Client: The target is a CBM2 domain-containing protein from Plantactinospora.

Target sequence: MQPWRRFVGTLLAATGTVALAFAGPAAAAPRASADLAAIACRSEYQLSNVWQGGFTGSVKVTNTGTQPIEDWRLAFDLAPTTARITQAWNGLLISFYAPVRINAPRWAEDLAPGQAHEIGFSGEFVGEQSAVWISNVKLNDTPCSYT

Starting minibinder: GKFMKILERLAEKFKEEYGKPNGKEEIRRFLKEVEEEIEDPELKRLVREAVEKVLDAFDGYSEEELMRIVNRTAFELYKEAREKGLLSPEDAPQ

Co-folded model of the target and the binder:
């Protein structure tokens, strides 16, 4: 096993237990109107830990559309504005902030309809904060709904 | 700002070239283009040194490991450049 696989297990994002029921079809409607959502996504953010000047968290994105999301590109804003993401797991960090950009790794390039993927990250901030959160989550430029 | 965009472009280039036989050569060629966009000689040197440091590790890691090295190196470069007053205000927000 390669050493880099250990980061998957040590991402506190792995403890970001998705107690979320997948949206098995809670609203069992046939998806005629969902044909308008060929590309759609849902996101769930978890802040795993915060300490002085640092944090870890994760976001789980789910393809809620009818078409594959290929070569996904995740983008979001951070709060507070002093926050930066400096490392990522299960995703390739491109931009630290405004917006943060994380691209798909080769082993998880695509999200099939209904498929979810959890991206972990760590970062820094200035000042005293008890929380860091994200907003304006987009996957391939499509705004995601929030859970 | 312009410098943060340069860092993004470099990260994307490392991702693009990972695993390719000519990847390091292409990244060095791209670095020459980026250097022409940097006016400050010390900032140019810091960028070059950071890129060459990552290139020394280019072939020894998985895609995710390499990109984490890229990210760590880029953030340390950003912090050093900010500390030395080499960044314009739009690249040093907050």
């Amino acid at each position: 096993m390669q050493p880099w696989r250990r980061f998957v297990g040590t991402l506190l994002a792995a403890t970001g237990t998705v107690a979320l029921a997948f949206a098995g079809p809670a609203a069992a409607a046939p998806r005629a109107s969902a044909d308008l959502a060929a590309i759609a996504c849902r996101s769930e953010y978890q802040l795993s830990n915060v300490w002085q000047g640092g944090f870890t968290g994760s976001v789980k994105v789910t393809n809620t559309g009818t078409q594959p999301i290929e070569d996904w590109r995740l983008a979001f804003d951070l709060a507070p504005t002093t926050a930066r993401i400096t490392q990522a797991w299960n995703g390739l960090l491109i931009s630290f902030y405004a917006p943060v950009r994380i691209n798909a790794p080769r082993w998880a390039e695509d999200l099939a309809p209904g498929q979810a993927h959890e991206i972990g990250f760590s970062g820094e901030f200035v000042g005293e904060q008890s929380a860091v959160w994200i907003s304006n989550v987009k996957l391939n430029d499509t705004p995601c709904s929030y859970t | 700002g312009k410098f943060m965009k340069i860092l993004e472009r470099l990260a994307e280039k490392f991702k693009e070239e990972y695993g390719k036989p000519n990847g390091k050569e292409e990244i060095r060629r791209f670095l020459k283009e980026v250097e022409e966009e940097i006016e400050d000689p010390e900032l140019k040197r810091l960028v070059r040194e950071a890129v060459e440091k990552v290139l020394d590790a280019f072939d020894g890691y998985s895609e995710e490991e390499l990109m984490r090295i890229v990210n760590r190196t880029a953030f340390e470069l950003y912090k050093e450049a900010r500390e030395k007053g080499l960044l314009s205000p739009e690249d040093a927000p907050q």

Consultant: Every structure and outcome here is a model's prediction, not an experimental measurement.

Client: In the binder's fourth helix, M67 packs against the target's L92. Does M67->D bind less or more avidly than its parent, the best design so far?

Consultant: Far less avidly, by prediction, and the mutant has no reliable docked position. Methionine offers leucine a flexible, nonpolar partner. Aspartate probably both removes that packing and puts a charge where it is costly to bury.

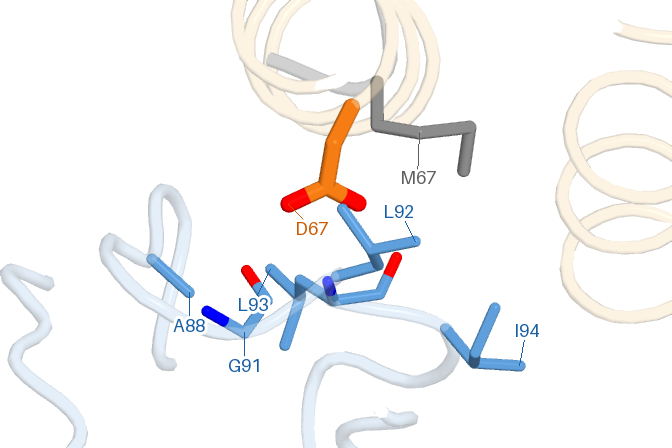
M67->D laid onto the parent's pose near target L92, L93 and I94, with the old side chain gray, the new one orange and target residues blue. These views use one predicted model apiece and draw its polar contacts as dashes; the discussion ignores those that don't recur across predictions.

Client: Binder F75, also in helix 4, rests on target R84, T86, F96 and E124, while P93 in helix 5 rests on Y97. Is binding enhanced by F75->Y + P93->T?

Consultant: Yes, predicted binding is enhanced, and this becomes the parent. Y75 keeps the packing on R84, T86 and F96 and adds a hydrogen bond to E124. T93 only grazes R84, and binder Q94 takes over against Y97. A hydroxyl beside a carboxylate is a plausible gain, but the two substitutions cannot be credited separately.

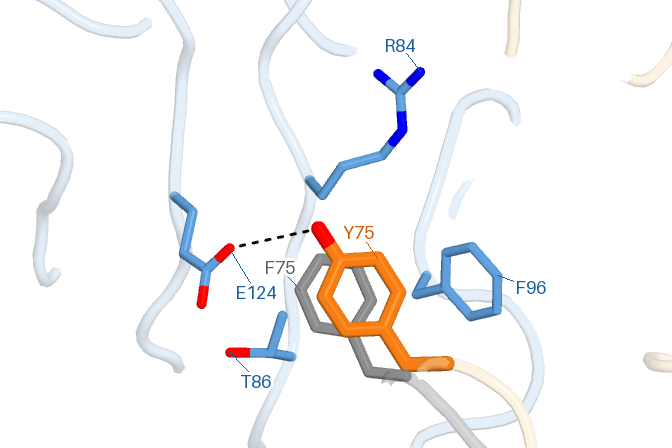
F75->Y beside target R84, T86, F96 and E124.

Client: Binder E64, in helix 4, lies against target L92 and hydrogen-bonds to W107 and the backbone of N90. Where does E64->P stand relative to the parent?

Consultant: Far behind in predicted binding, with no convincing complex. Proline cannot reproduce those side-chain hydrogen bonds, and it may also distort the helix. Either could account for the loss.

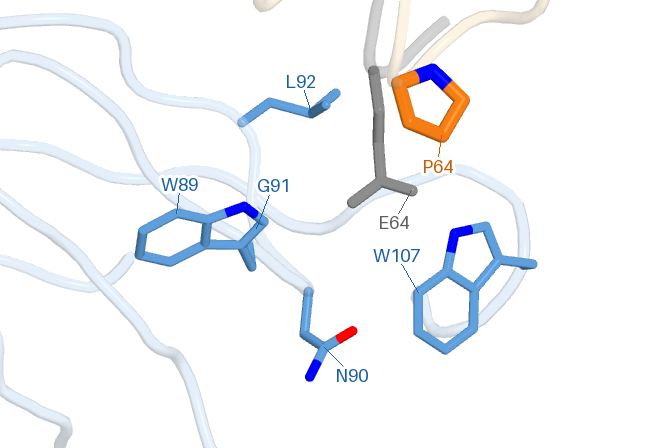
E64->P near target N90, L92 and W107.

Client: In the binder's first helix, E8 packs on and hydrogen-bonds to target S95 and forms a salt bridge with R101. E64 again meets N90, L92 and W107. Is E8->Y + E64->L a help, a hindrance or neither?

Consultant: A large hindrance to predicted binding. Y8 packs against I94 and R101, and L64 against L92, but the polar bonds of both glutamates disappear. So does a salt bridge from binder E12 to R101. Nonpolar contact seems a poor substitute for those bonds, though either substitution could be chiefly responsible.

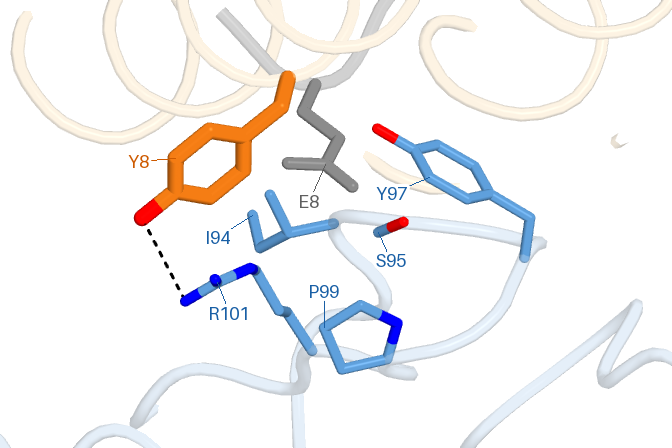
E8->Y beside target I94, S95 and R101.

Client: Consider M4->R + E8->S + Y75->V. Binder M4, in helix 1, lies on target F96 and Y97; E8 meets S95 and R101; Y75 covers R84, T86 and F96 and bonds to E124. Does this raise, lower or preserve binding?

Consultant: It lowers predicted binding sharply, and the binder cannot be placed with confidence. Serine cannot form the salt bridge, valine lacks tyrosine's ring and hydroxyl, and arginine adds charge to a nonpolar contact. Any of these could contribute.

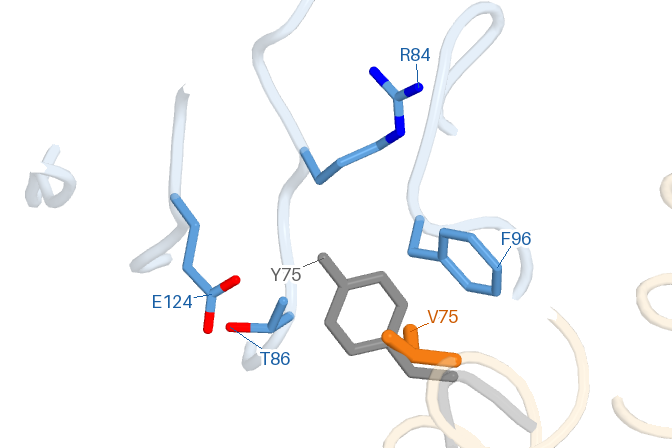
Y75->V laid onto the parent's pose near target R84, T86, F96 and E124.

Client: Binder E64 bonds to target N90 and W107, and Y75 spans the patch from F96 to E124. Should E64->S + Y75->T be avoided?

Consultant: Yes, computed binding drops steeply, and no dependable pose emerges. Both replacements can form hydrogen bonds, but they are much shorter than the originals. The likely lesson is that polarity is of little use without reach, although their effects are not separated here.

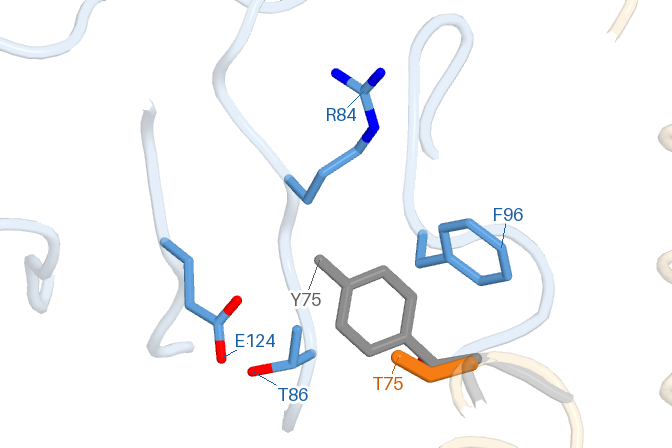
Y75->T laid onto the parent's pose near target R84, T86, F96 and E124.

Client: In helix 1, binder L7 touches target F96, while K15 packs on L92 and N103 and forms a salt bridge with target D71. R68, in helix 4, brushes Q87, A88 and W89. Is L7->N + K15->E + R68->M a less or more avid binder?

Consultant: It is predicted to be much less avid, and its placement is uncertain. E15 could repel D71, while asparagine at 7 would make a poorer partner for the F96 ring. The share owed to each substitution is unknown.

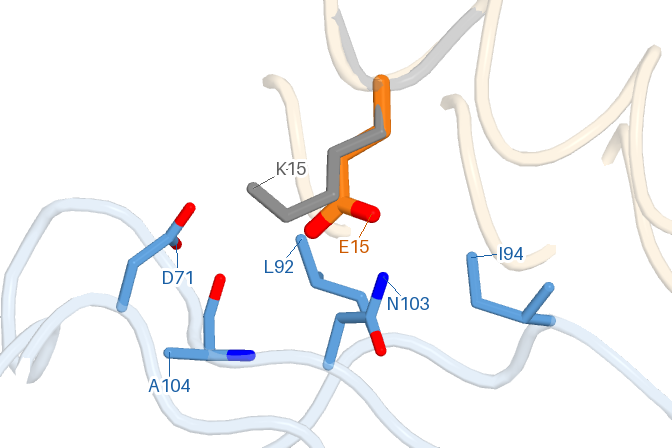
K15->E laid onto the parent's pose near target D71, L92 and N103.

Client: Take binder K15 alone, with its contacts to target D71, L92 and N103. Does K15->H enhance binding?

Consultant: Yes, the modelled binding improves, and the mutant is the new parent. H15 gives up the D71 salt bridge but still packs on L92 and N103, and it now hydrogen-bonds to N103. Binder E12 gains a bond to N103 too. As the only substitution, histidine earns the credit, probably because its compact ring can both pack and hydrogen-bond here.

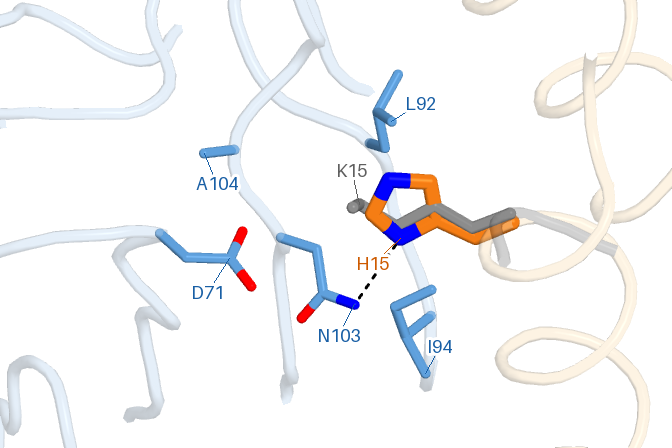
K15->H beside target D71, L92 and N103.

Client: Binder E12, in helix 1, packs on target I94, pairs with R101 and bonds to N103. E63, in helix 4, touches L92 and bonds to the R106 backbone. How does E12->I + E63->T stand against the parent?

Consultant: A long way behind, in the prediction. I12 retains only the I94 contact, and T63 just skims W107. Binder H15 also loses its hold on N103, and E64 no longer packs on L92. The two glutamates may help seat their neighbours as well as making bonds of their own.

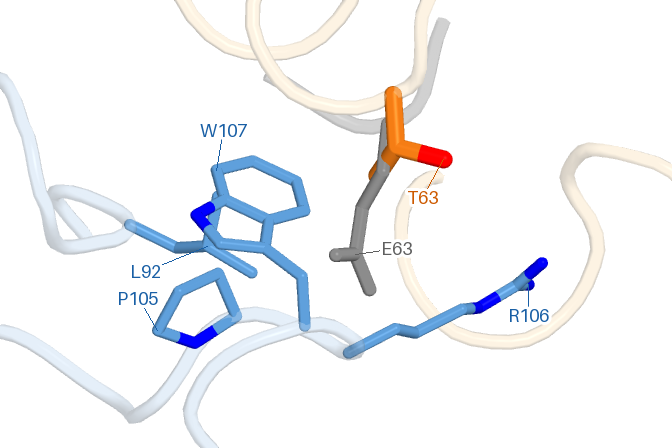
E63->T near target L92, R106 and W107.

Client: Binder K5, in helix 1, has no steady target contact. H15 meets target L92 and N103, and M67 sits on L92. What is the verdict on K5->R + H15->K + M67->D?

Consultant: A major hindrance to expected binding, with no trustworthy docking. M67->D was very damaging alone, so it is the leading suspect. Returning to lysine at 15 probably also surrenders histidine's gain. Little can be learned about R5.

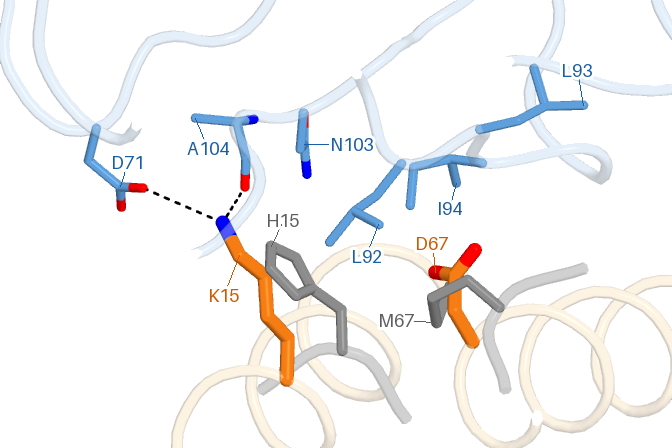
H15->K + M67->D near target D71, L92, I94 and N103.

Client: Consider K20->E + Y78->F + T93->G. Binder Y78, in helix 4, packs on target F96, while K20, in a loop, and T93 make no lasting contact. Does binding rise, fall or hold?

Consultant: It is predicted to rise, so all three carry forward into the parent. Neither E20 nor F78 touches the target steadily, and G93 only brushes R84. Target F96 gains binder A74 as a partner and loses M4. These contacts do not explain the improvement, and no single substitution can claim it.

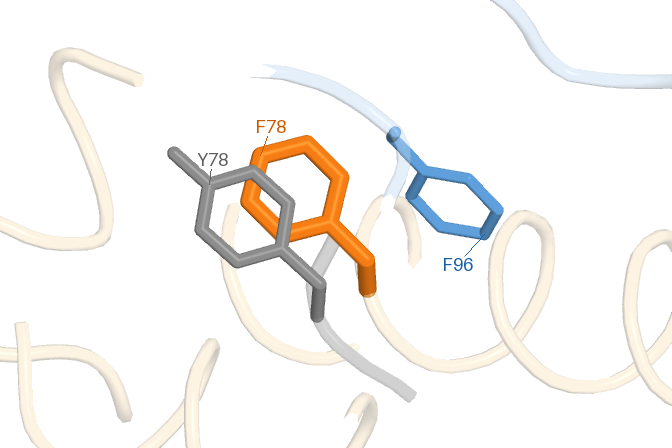
Y78->F near target F96.

Client: Binder H15 packs on target L92 and bonds to N103. E63 packs on L92 and holds R106 through a salt bridge and a bond to its backbone. G93 grazes R84. Should H15->L + E63->D + G93->E be avoided?

Consultant: Yes, predicted binding falls heavily, and the model settles on no clear arrangement. Leucine's side chain cannot bond to N103. Aspartate keeps the charge at 63 but may be too short for the same hold on R106. Both explanations are tentative with three positions changed.

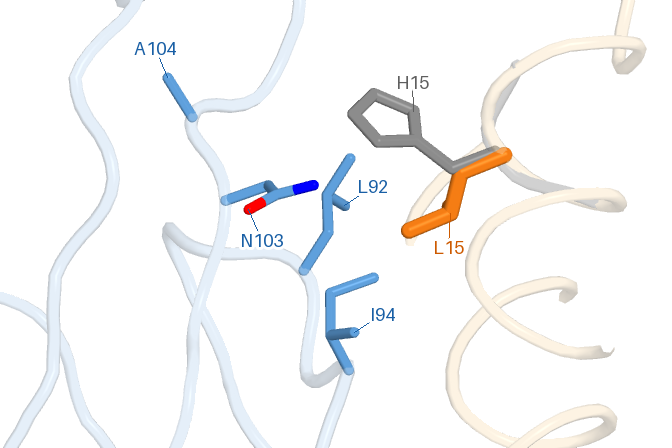
H15->L laid onto the parent's pose near target L92, I94 and N103.

Client: Binder E64 now packs on target L92 and P105 and still bonds to N90 and W107. Along the same helix, R68 lightly touches Q87 through W89, and R72 has no regular partner. Is E64->L + R68->K + R72->F less or more avid?

Consultant: Much less avid by prediction, with no credible bound structure. The other two positions contribute little contact, so suspicion falls on losing the hydrogen bonds of E64. That fits the earlier mutant containing L64, though neither tests leucine alone.

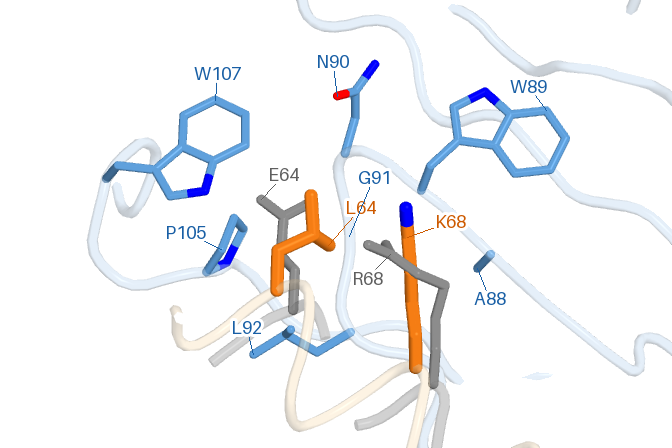
E64->L + R68->K near target W89, N90, L92 and W107.

Client: Binder E8 packs on target S95, and both E8 and E12 form salt bridges with R101. E12 and H15 bond to N103. Is binding enhanced by E8->W + E12->V + H15->F?

Consultant: No, computed binding is greatly diminished, and the docking is unresolved. Together these substitutions strip helix 1 of its polar links to R101 and N103. Hydrophobic side chains apparently cannot compensate, and the larger rings may also crowd the interface.

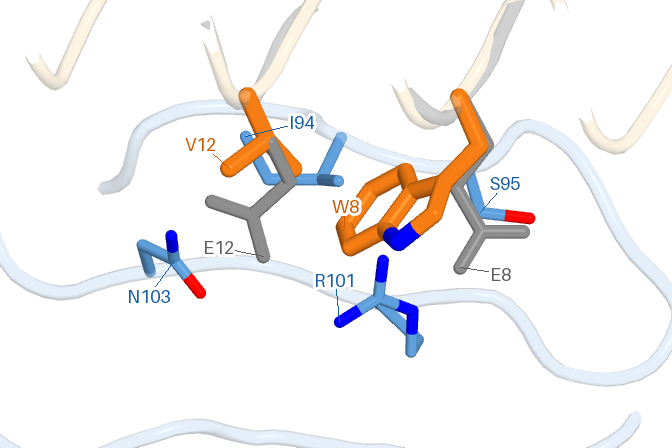
E8->W + E12->V laid onto the parent's pose near target I94, S95, R101 and N103.

Client: Binder E8 pairs with target R101, E64 bonds to N90 and W107, and R72 has no steady contact. Where does E8->M + E64->Y + R72->K stand?

Consultant: Far behind the parent in modelled binding, without a reliable pose. Methionine has no charge to offer R101, and tyrosine's bulky ring is unlikely to put its hydroxyl where the carboxylate of E64 sits. Losing either glutamate could be the cause.

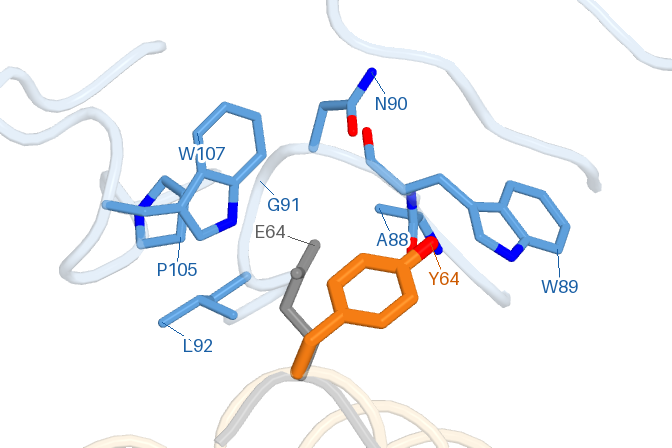
E64->Y laid onto the parent's pose near target N90, L92, P105 and W107.

Client: Binder H15 and M67 both pack on target L92, and H15 also bonds to N103. Does H15->K + M67->D help, hinder or do neither?

Consultant: It hinders predicted binding severely, leaving no well-defined complex. Earlier parents dock with lysine at 15, whereas no mutant with aspartate at 67 docks convincingly. A charge in place of methionine beside L92 is again the likeliest cause.

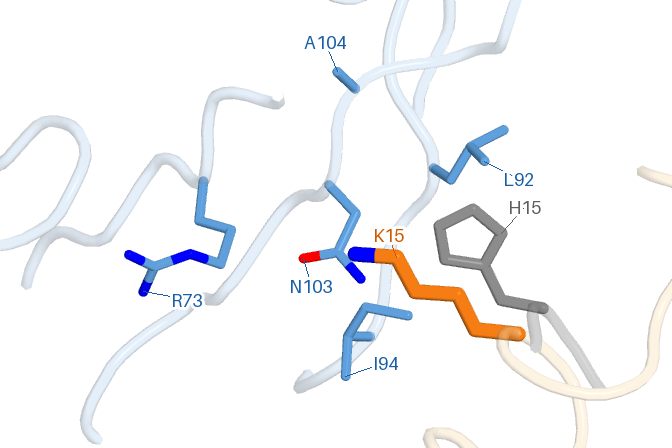
H15->K laid onto the parent's pose near target R73, L92, I94 and N103.

Client: Which design is best overall?

Consultant: The one carrying K15->H + K20->E + F75->Y + Y78->F + P93->G relative to the start. Its predicted binding is far better than the starting design's, and its interface is modelled with confidence.

Final sequence: GKFMKILERLAEKFHEEYGEPNGKEEIRRFLKEVEEEIEDPELKRLVREAVEKVLDAFDGYSEEELMRIVNRTAYELFKEAREKGLLSPEDAGQ

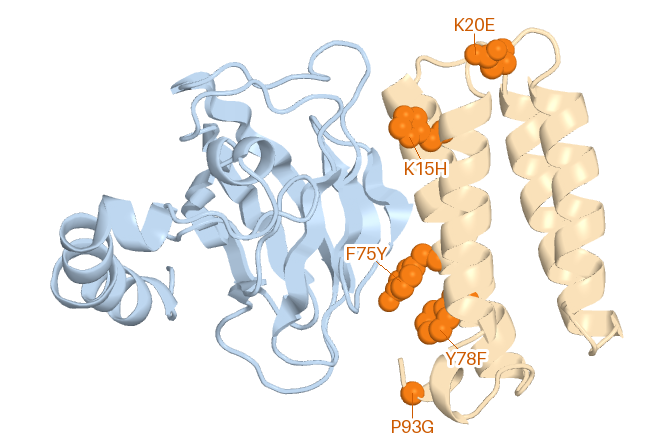
The whole final complex, with the target pale blue, the binder pale orange and side chains that differ from the start as orange spheres.

Client: What does this target want from a binder?

Consultant: The predictions favor nonpolar packing edged with well-placed polar bonds, carried mainly by binder helices 1 and 4. Helix 4 does well with methionine at 67 against target L92 and tyrosine at 75, whose ring covers R84, T86 and F96 while its hydroxyl reaches E124. It also favors glutamate at 63 for R106 and at 64 for W107 and the N90 backbone.

On helix 1, the preferred pattern is glutamates at 8 and 12 facing target R101, with E12 and a histidine at 15 bonding to N103. Binder A11 on target I94, Y18 on R106 and N71 on L93 persist throughout the start-to-final comparison, but their importance is untested.

The predictions argue most directly against aspartate at 67 and proline at 64. From combined substitutions, and so less certainly, they also discourage small side chains at 75 and shorter or hydrophobic replacements for the four interface glutamates.